An arginine on a loop of the target, ganglioside GM2 activator isoform X1 from Cyprininae, offers a positive charge beside an otherwise largely nonpolar site. The binder is a nanobody. All structures and changes in binding described here are predictions, and none has been measured.

Target sequence: MSRANGIAGEALHLQRGFSWENCGKPDDPTDVKNLHVYPNPIPSPGYVIAAASATTSVHLCSPFPVNLTLEREVAGVWLKVPCVDDLGSCYYPDACVRLAQLFMLIPELCPEPKRSSSVPCGCPFRAGDYYWPSSGIYIPNFSLPNRLTNFRLQIILGNAEKELGCLKVSFSIASVLYNQHTEM

Starting nanobody: QVQLQESGGGLVQAGSSLRLACAATGSIDNVLSIGWYRQAPGKQRGMVAIIPDDKIINYADSVKGRFTISRDNAKNTVYLQMNSLKPEDTATYYCHALAYYENGDDDFVVAYWGQGTQVTVSS

Structure prediction before any mutation:
Amino acid sequence: MSRANGIAGEALHLQRGFSWENCGKPDDPTDVKNLHVYPNPIPSPGYVIAAASATTSVHLCSPFPVNLTLEREVAGVWLKVPCVDDLGSCYYPDACVRLAQLFMLIPELCPEPKRSSSVPCGCPFRAGDYYWPSSGIYIPNFSLPNRLTNFRLQIILGNAEKELGCLKVSFSIASVLYNQHTEM
Amino acid sequence: QVQLQESGGGLVQAGSSLRLACAATGSIDNVLSIGWYRQAPGKQRGMVAIIPDDKIINYADSVKGRFTISRDNAKNTVYLQMNSLKPEDTATYYCHALAYYENGDDDFVVAYWGQGTQVTVSS
């Protein structure tokens, strides 16, 4: 777990505040088994490598509500990031419609076995095991006020009457300082 | 500070192999990820291969199955083995590293680039 192995050896074993957990009720049908996001802090701009696996004991189909709550830390206080262009704290009354569009734009978000299917990725997702193989995801330059910003994200699948799953993720984004002309 | 020095570029015929090396020196304990980018004339610099963690390696689709990134921690060197080279692989190849610096409550990340090494693949 604490094993470091990069060009710098032992120093790279730290995730610098990255963590995740399932936050669902004990009988929620979905469960994330593994989630890896490297590096943390996430560079903006830059690439991250993400991989994950999850299970569901029920079919996931319309209507499929999804509620995202994203918060950023400012001076020790957590502030909600509003939904703007599908970034931030967004609510989807039926994510099945939105997921089809998202998978066309970012195919890496489509899990196996759906990704290898001959049909377009989307609902329904039958009960079973799903995995996201290691993929590089480009992170654009976000105009954040600090050089390093801590975030926490909560993803709730379903609604209050029929919760399907809950995932919490803590991560950081760093505004990358450029050194393109010299090694200053 | 992190210094990156690439080597191993050259002019080769299509179908040939080359091995690029990137030697890292300086404050390398702070490196979060390291990898290779390339830039052909008139094009944007694009990712080729990165190692953000020793267990997770990612390649651009155009090089999967042909290129292999690896590292030798004893030498603090990252390699890009390029097989079955095509004229489309012609570019300047750059080593790139991200380094994290603790500074109280004002931590930051710096991107470092090497000077680049030219790879030219003739048909």

Numbering runs sequentially along each chain, without an antibody scheme. Target residues are labelled as such, and all others belong to the nanobody. The starting CDR3 lies against that arginine, target R147, and forms backbone hydrogen bonds with target L177, while CDR2 and the framework cover target Y38, Y47 and I49. Each trial is compared with the reference, the best design up to that point.

## Trial 1

V31E+F108Q is a poorer predicted binder than the starting design. In CDR3, Q108 keeps contact with target L177 but trades aromatic packing on target R147 for a hydrogen bond. In CDR1, E31 loses the valine's faint contact with target I7 and A8. The pose shifts and I34, N76 and V78 leave target I7, so the new bond apparently does not offset the lost packing.

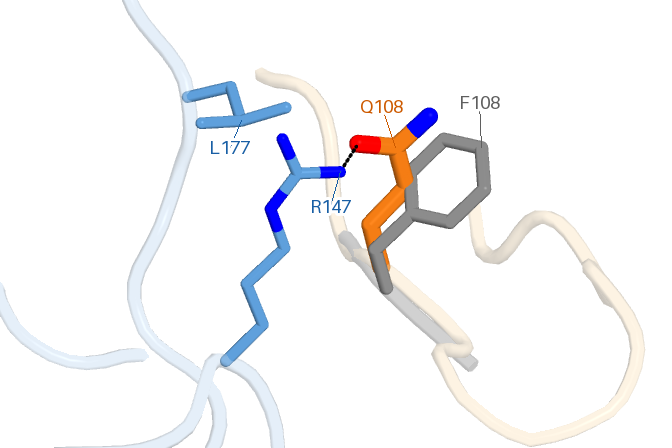
F108Q beside target R147 and L177, with the old side chain gray, the new one orange and target residues blue. These views use one predicted model apiece and draw its polar contacts as dashes; only those that persist from model to model count as bonds in the text.

## Trial 2

With I57K+A111I, computed binding goes down sharply. I57 in CDR2 only grazes target S134, whereas A111 in CDR3 makes a backbone hydrogen bond with target L177. The variant has no reliable pose, but a branched side chain may crowd that pairing.

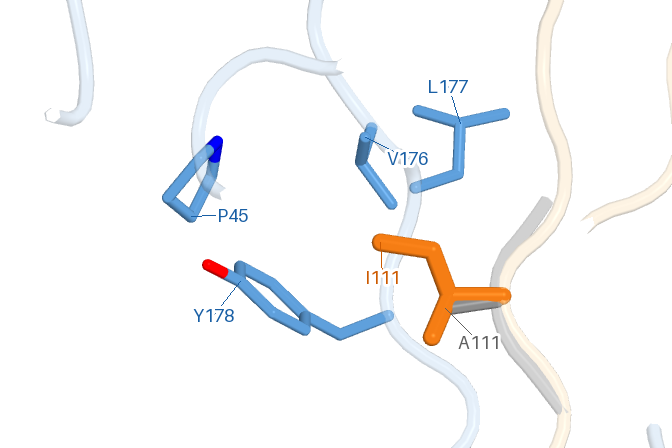
A111I overlaid on the reference pose, near target V176, L177 and Y178.

## Trial 3

D29P+L98G comes out far behind in the prediction. D29 in CDR1 is marginal to the interface, while L98 in CDR3 rests on target P43 and V176. The complex cannot be modelled with confidence. Glycine removes that hydrophobic side chain, though proline could also distort CDR1.

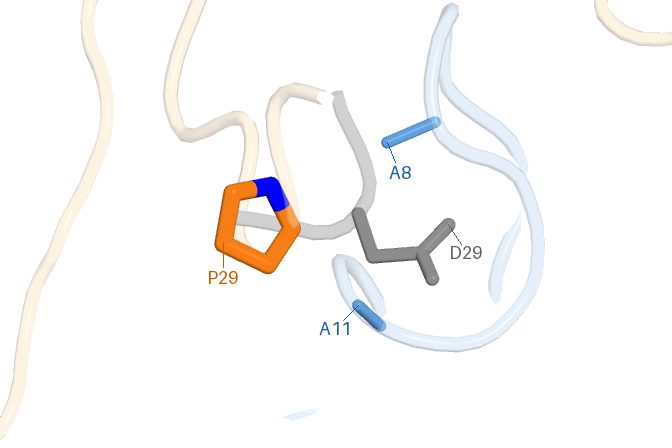
D29P overlaid on the reference pose, near target A8 and A11.

## Trial 4

D29F+V110W is computed to be strongly unfavorable. D29 brushes target A11 and L12, and V110 lies against target L177, between two residues that bond to its backbone. Either large ring might be hard to accommodate, but no dependable pose emerges to show it.

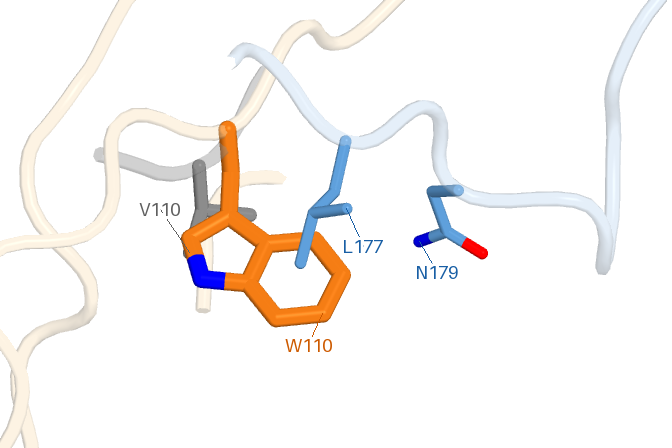
V110W with target L177 and N179.

## Trial 5

Predicted affinity is much lower for L32A+D54R. A32 in CDR1 contacts target L14 in place of target P39. In CDR2, previously unengaged position 54 now packs against target G9 and E10, forming a salt bridge with the latter. V31 gains a backbone bond to target A8 and D107 a salt bridge to target R16, but D106 loses its backbone bond to target R147. The added polar contacts may come at the expense of the original fit.

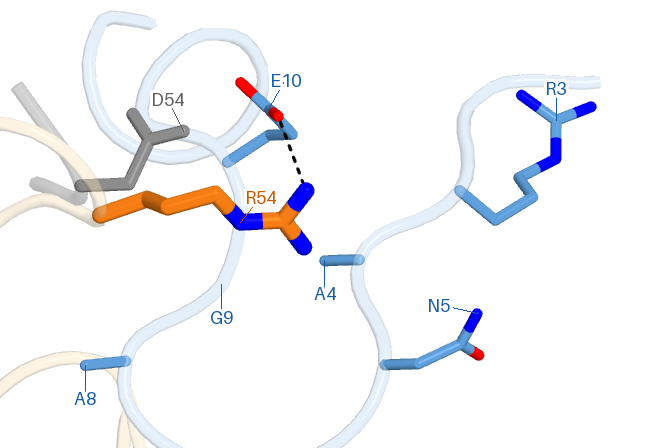
D54R with target A8, G9, E10 and nearby residues.

## Trial 6

L32F+A111L is a much poorer predicted binder. It enlarges the residues that meet target P39 and the backbone of target L177, and its placement is uncertain. Together with trial 2, this suggests limited room at 111, although neither trial isolates that position.

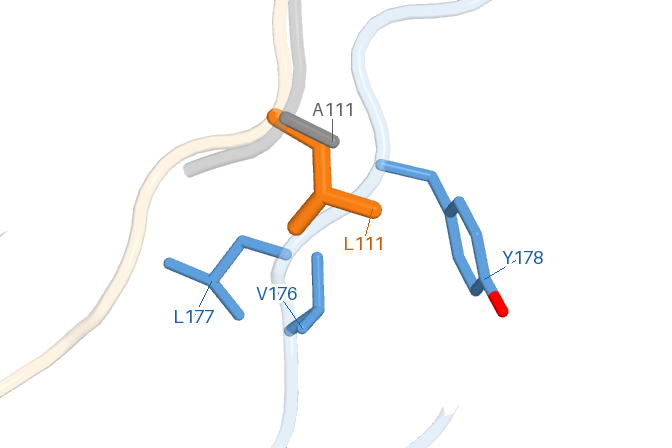
A111L overlaid on the reference pose, near target V176, L177 and Y178.

## Trial 7

For P52D+D107Y, computed binding falls steeply. P52 in CDR2 sits against target Y38 and I49, while D107 in CDR3 only skims target R147 and L148. No reliable pose results. Placing a carboxylate on the nonpolar patch under P52 is a plausible cost.

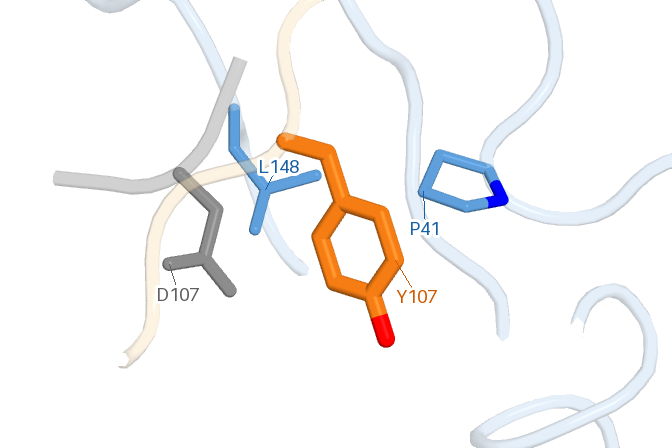
D107Y with target P41 and L148.

## Trial 8

V31L+Y100D finishes well behind the reference in the prediction. V31 contributes little contact, but Y100 in CDR3 lies against target R16 and P41. Aspartate could in principle pair with the arginine, yet it lacks the ring's broad surface, and the variant cannot be docked with confidence.

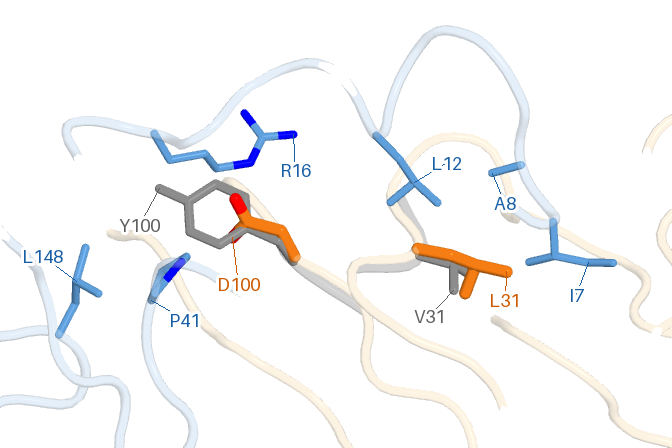
V31L+Y100D overlaid on the reference pose, near target I7, A8, R16 and P41.

## Trial 9

The computed effect of P52A+Y100V is strongly unfavorable. A52 keeps target Y38 but loses target I49, and V100 keeps target P41 but loses target R16. L32 gains a backbone bond to target Y38, while D106 loses its own to target R147. Both smaller residues remain nonpolar, which suggests that reach and shape also matter.

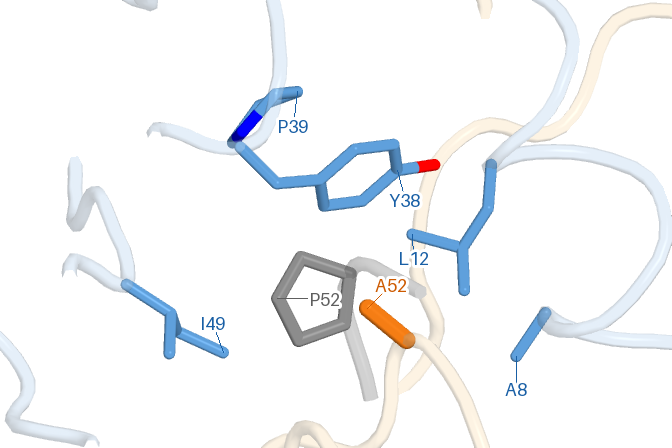
P52A with target Y38, P39 and I49.

## Trial 10

N103D+V110E is a better predicted binder. In CDR3, N103 only grazes target R147, whereas D103 forms a salt bridge with it. E110 retains the packing on target L177, presumably through its methylene groups, and also reaches target N179. N76 loses contact with target I7. The salt bridge is an appealing explanation, but the two mutations are not separated. Both are carried forward in the new reference.

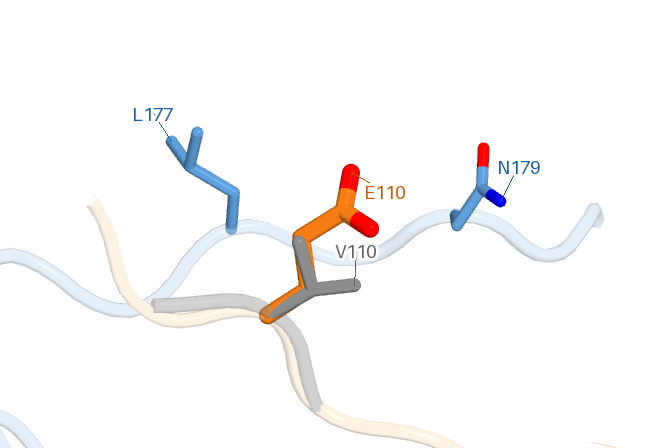
V110E with target L177 and N179.

## Trial 11

L32R+Y100P lowers predicted affinity greatly. L32 now only brushes target P39, N40 and P41, while Y100 still covers target R16 and P41. The variant's pose is unresolved. Proline removes the aromatic ring and restricts the CDR3 backbone, and either effect could contribute.

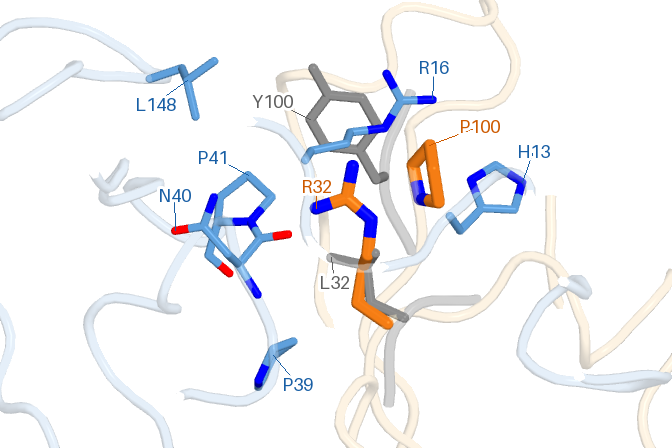
L32R+Y100P overlaid on the reference pose, near target R16, P39, N40 and P41.

## Trial 12

Computed binding goes down with I50G+I57L. In CDR2, I50 packs against target I49, which G50 scarcely reaches. Position 57 stays peripheral, exchanging a light touch on target I49 for one on target S134. Lost hydrophobic bulk at 50 is the likelier cause.

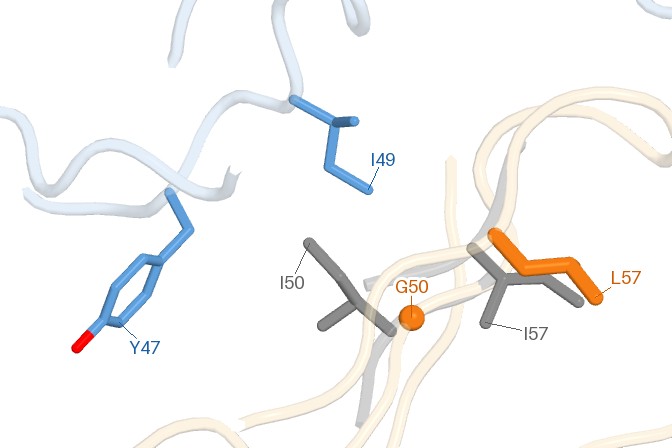
I50G+I57L with target Y47 and I49.

## Trial 13

D107Y+F108E is a far poorer predicted binder, with no trustworthy pose. D107 lies at the edge of target R147 and L148, and F108 packs on target R147 and L177. A charge complementary to the arginine may be no substitute for the ring, although D107Y also appears in trial 7 and could share responsibility.

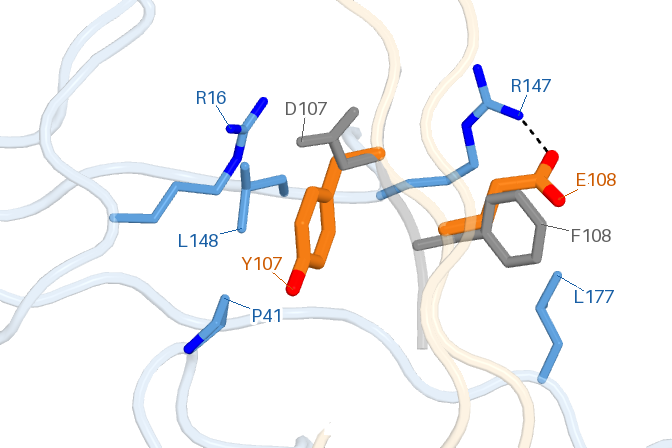
D107Y+F108E with target R147, L148 and L177.

## Trial 14

V31T+L32K comes out far behind in the prediction and has no settled pose. In the reference, V31 makes no persistent contact and L32 only skims target P39, N40 and P41. These contacts do not explain so large a loss.

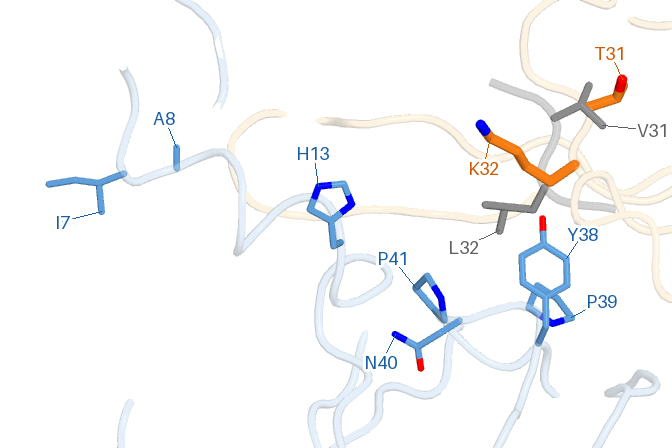
V31T+L32K with target I7, A8, P39, N40 and P41.

## Trial 15

Predicted affinity is lower with Y100N+F108Y. N100 retains target P41 but loses target R16, while Y108 packs on target R147 and L177 as phenylalanine does. The pose shifts, and D107 gains contact with target L148. The contacts point more to the missing ring at 100 than to the added hydroxyl at 108.

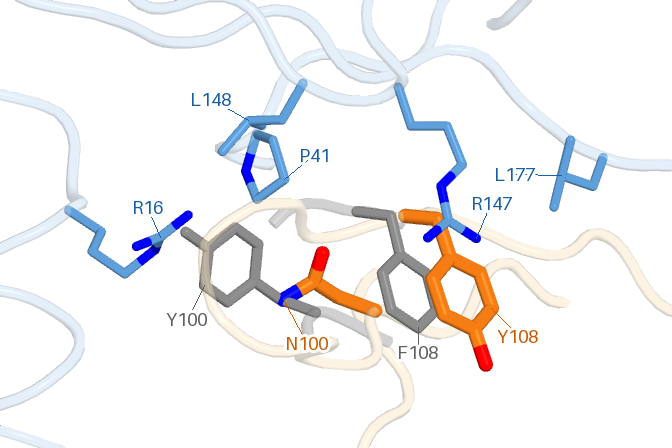
Y100N+F108Y with target R16, P41, R147 and L177.

## Trial 16

D54E+F108Y comes out ahead in the prediction, and both mutations enter the reference. Neither aspartate nor glutamate at 54 holds a lasting contact, and Y108 preserves the packing on target R147 and L177. The contacts leave the gain unexplained, but the result supports attributing the loss in trial 15 to Y100N.

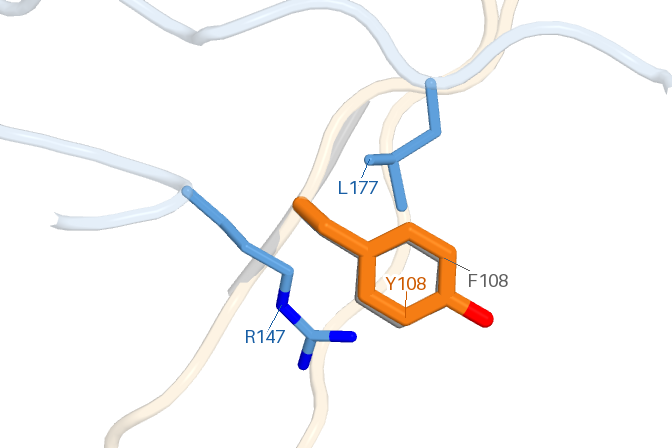
F108Y with target R147 and L177.

## Trial 17

V31I+L98D is computed to be highly unfavorable. Position 31 has no stable contact before or after. L98 packs against target P43 and V176, which D98 hardly reaches. A short, charged side chain probably suits this hydrophobic surface poorly.

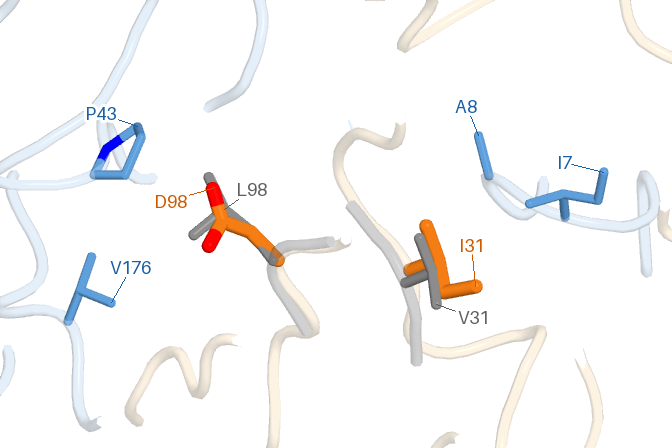
V31I+L98D with target I7, A8, P43 and V176.

## Trial 18

With E54N+L98D, computed binding again drops sharply, and the pose is uncertain. E54 has no steady target partner, so losing the leucine on target P43 and V176 is the likelier cause, consistent with trials 3 and 17.

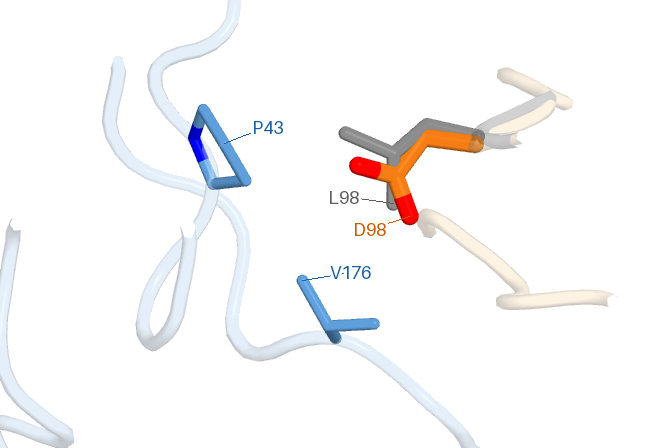
L98D overlaid on the reference pose, near target P43 and V176.

## What the predictions favor

The best design is that of trial 16, carrying D54E+N103D+F108Y+V110E. It is a better predicted binder than the start, and its interface is modelled with confidence.

Final nanobody: QVQLQESGGGLVQAGSSLRLACAATGSIDNVLSIGWYRQAPGKQRGMVAIIPDEKIINYADSVKGRFTISRDNAKNTVYLQMNSLKPEDTATYYCHALAYYEDGDDDYVEAYWGQGTQVTVSS

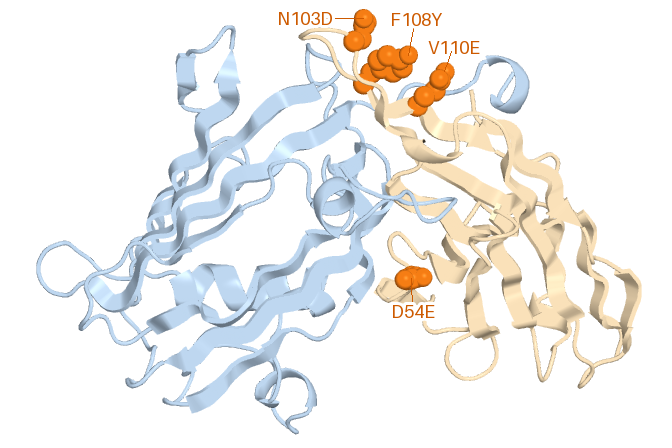
The final complex, with the target pale blue, the nanobody pale orange and side chains that differ from the start as orange spheres.

Because mutations come in pairs, preferences at single positions are inferences. Around target R147, the predictions favor salt bridges from D103 and D106 together with an aromatic ring at 108. They also favor leucine at 98 against target P43 and V176, and tyrosine at 100 across target R16 and P41. V109 and A111 pair with the backbone of target L177, with a small side chain preferred at 111. Between them, glutamate is accommodated at 110, whereas the tryptophan variant fares poorly.

On the neighboring patch, nonpolar I50, P52 and I56, with framework Y37 and M47, cover target Y38, Y47 and I49, while N58 hydrogen bonds to the backbone of target G136. Of these, only 50 and 52 are varied, and the original residues are favored.

The changes to avoid are shrinking or charging the packing residues at 50, 52, 98, 100 and 108, enlarging 111, and replacing L32, whose role remains unclear. Added polar contacts accompany higher predicted affinity only where the existing hydrophobic and aromatic packing at these positions is kept.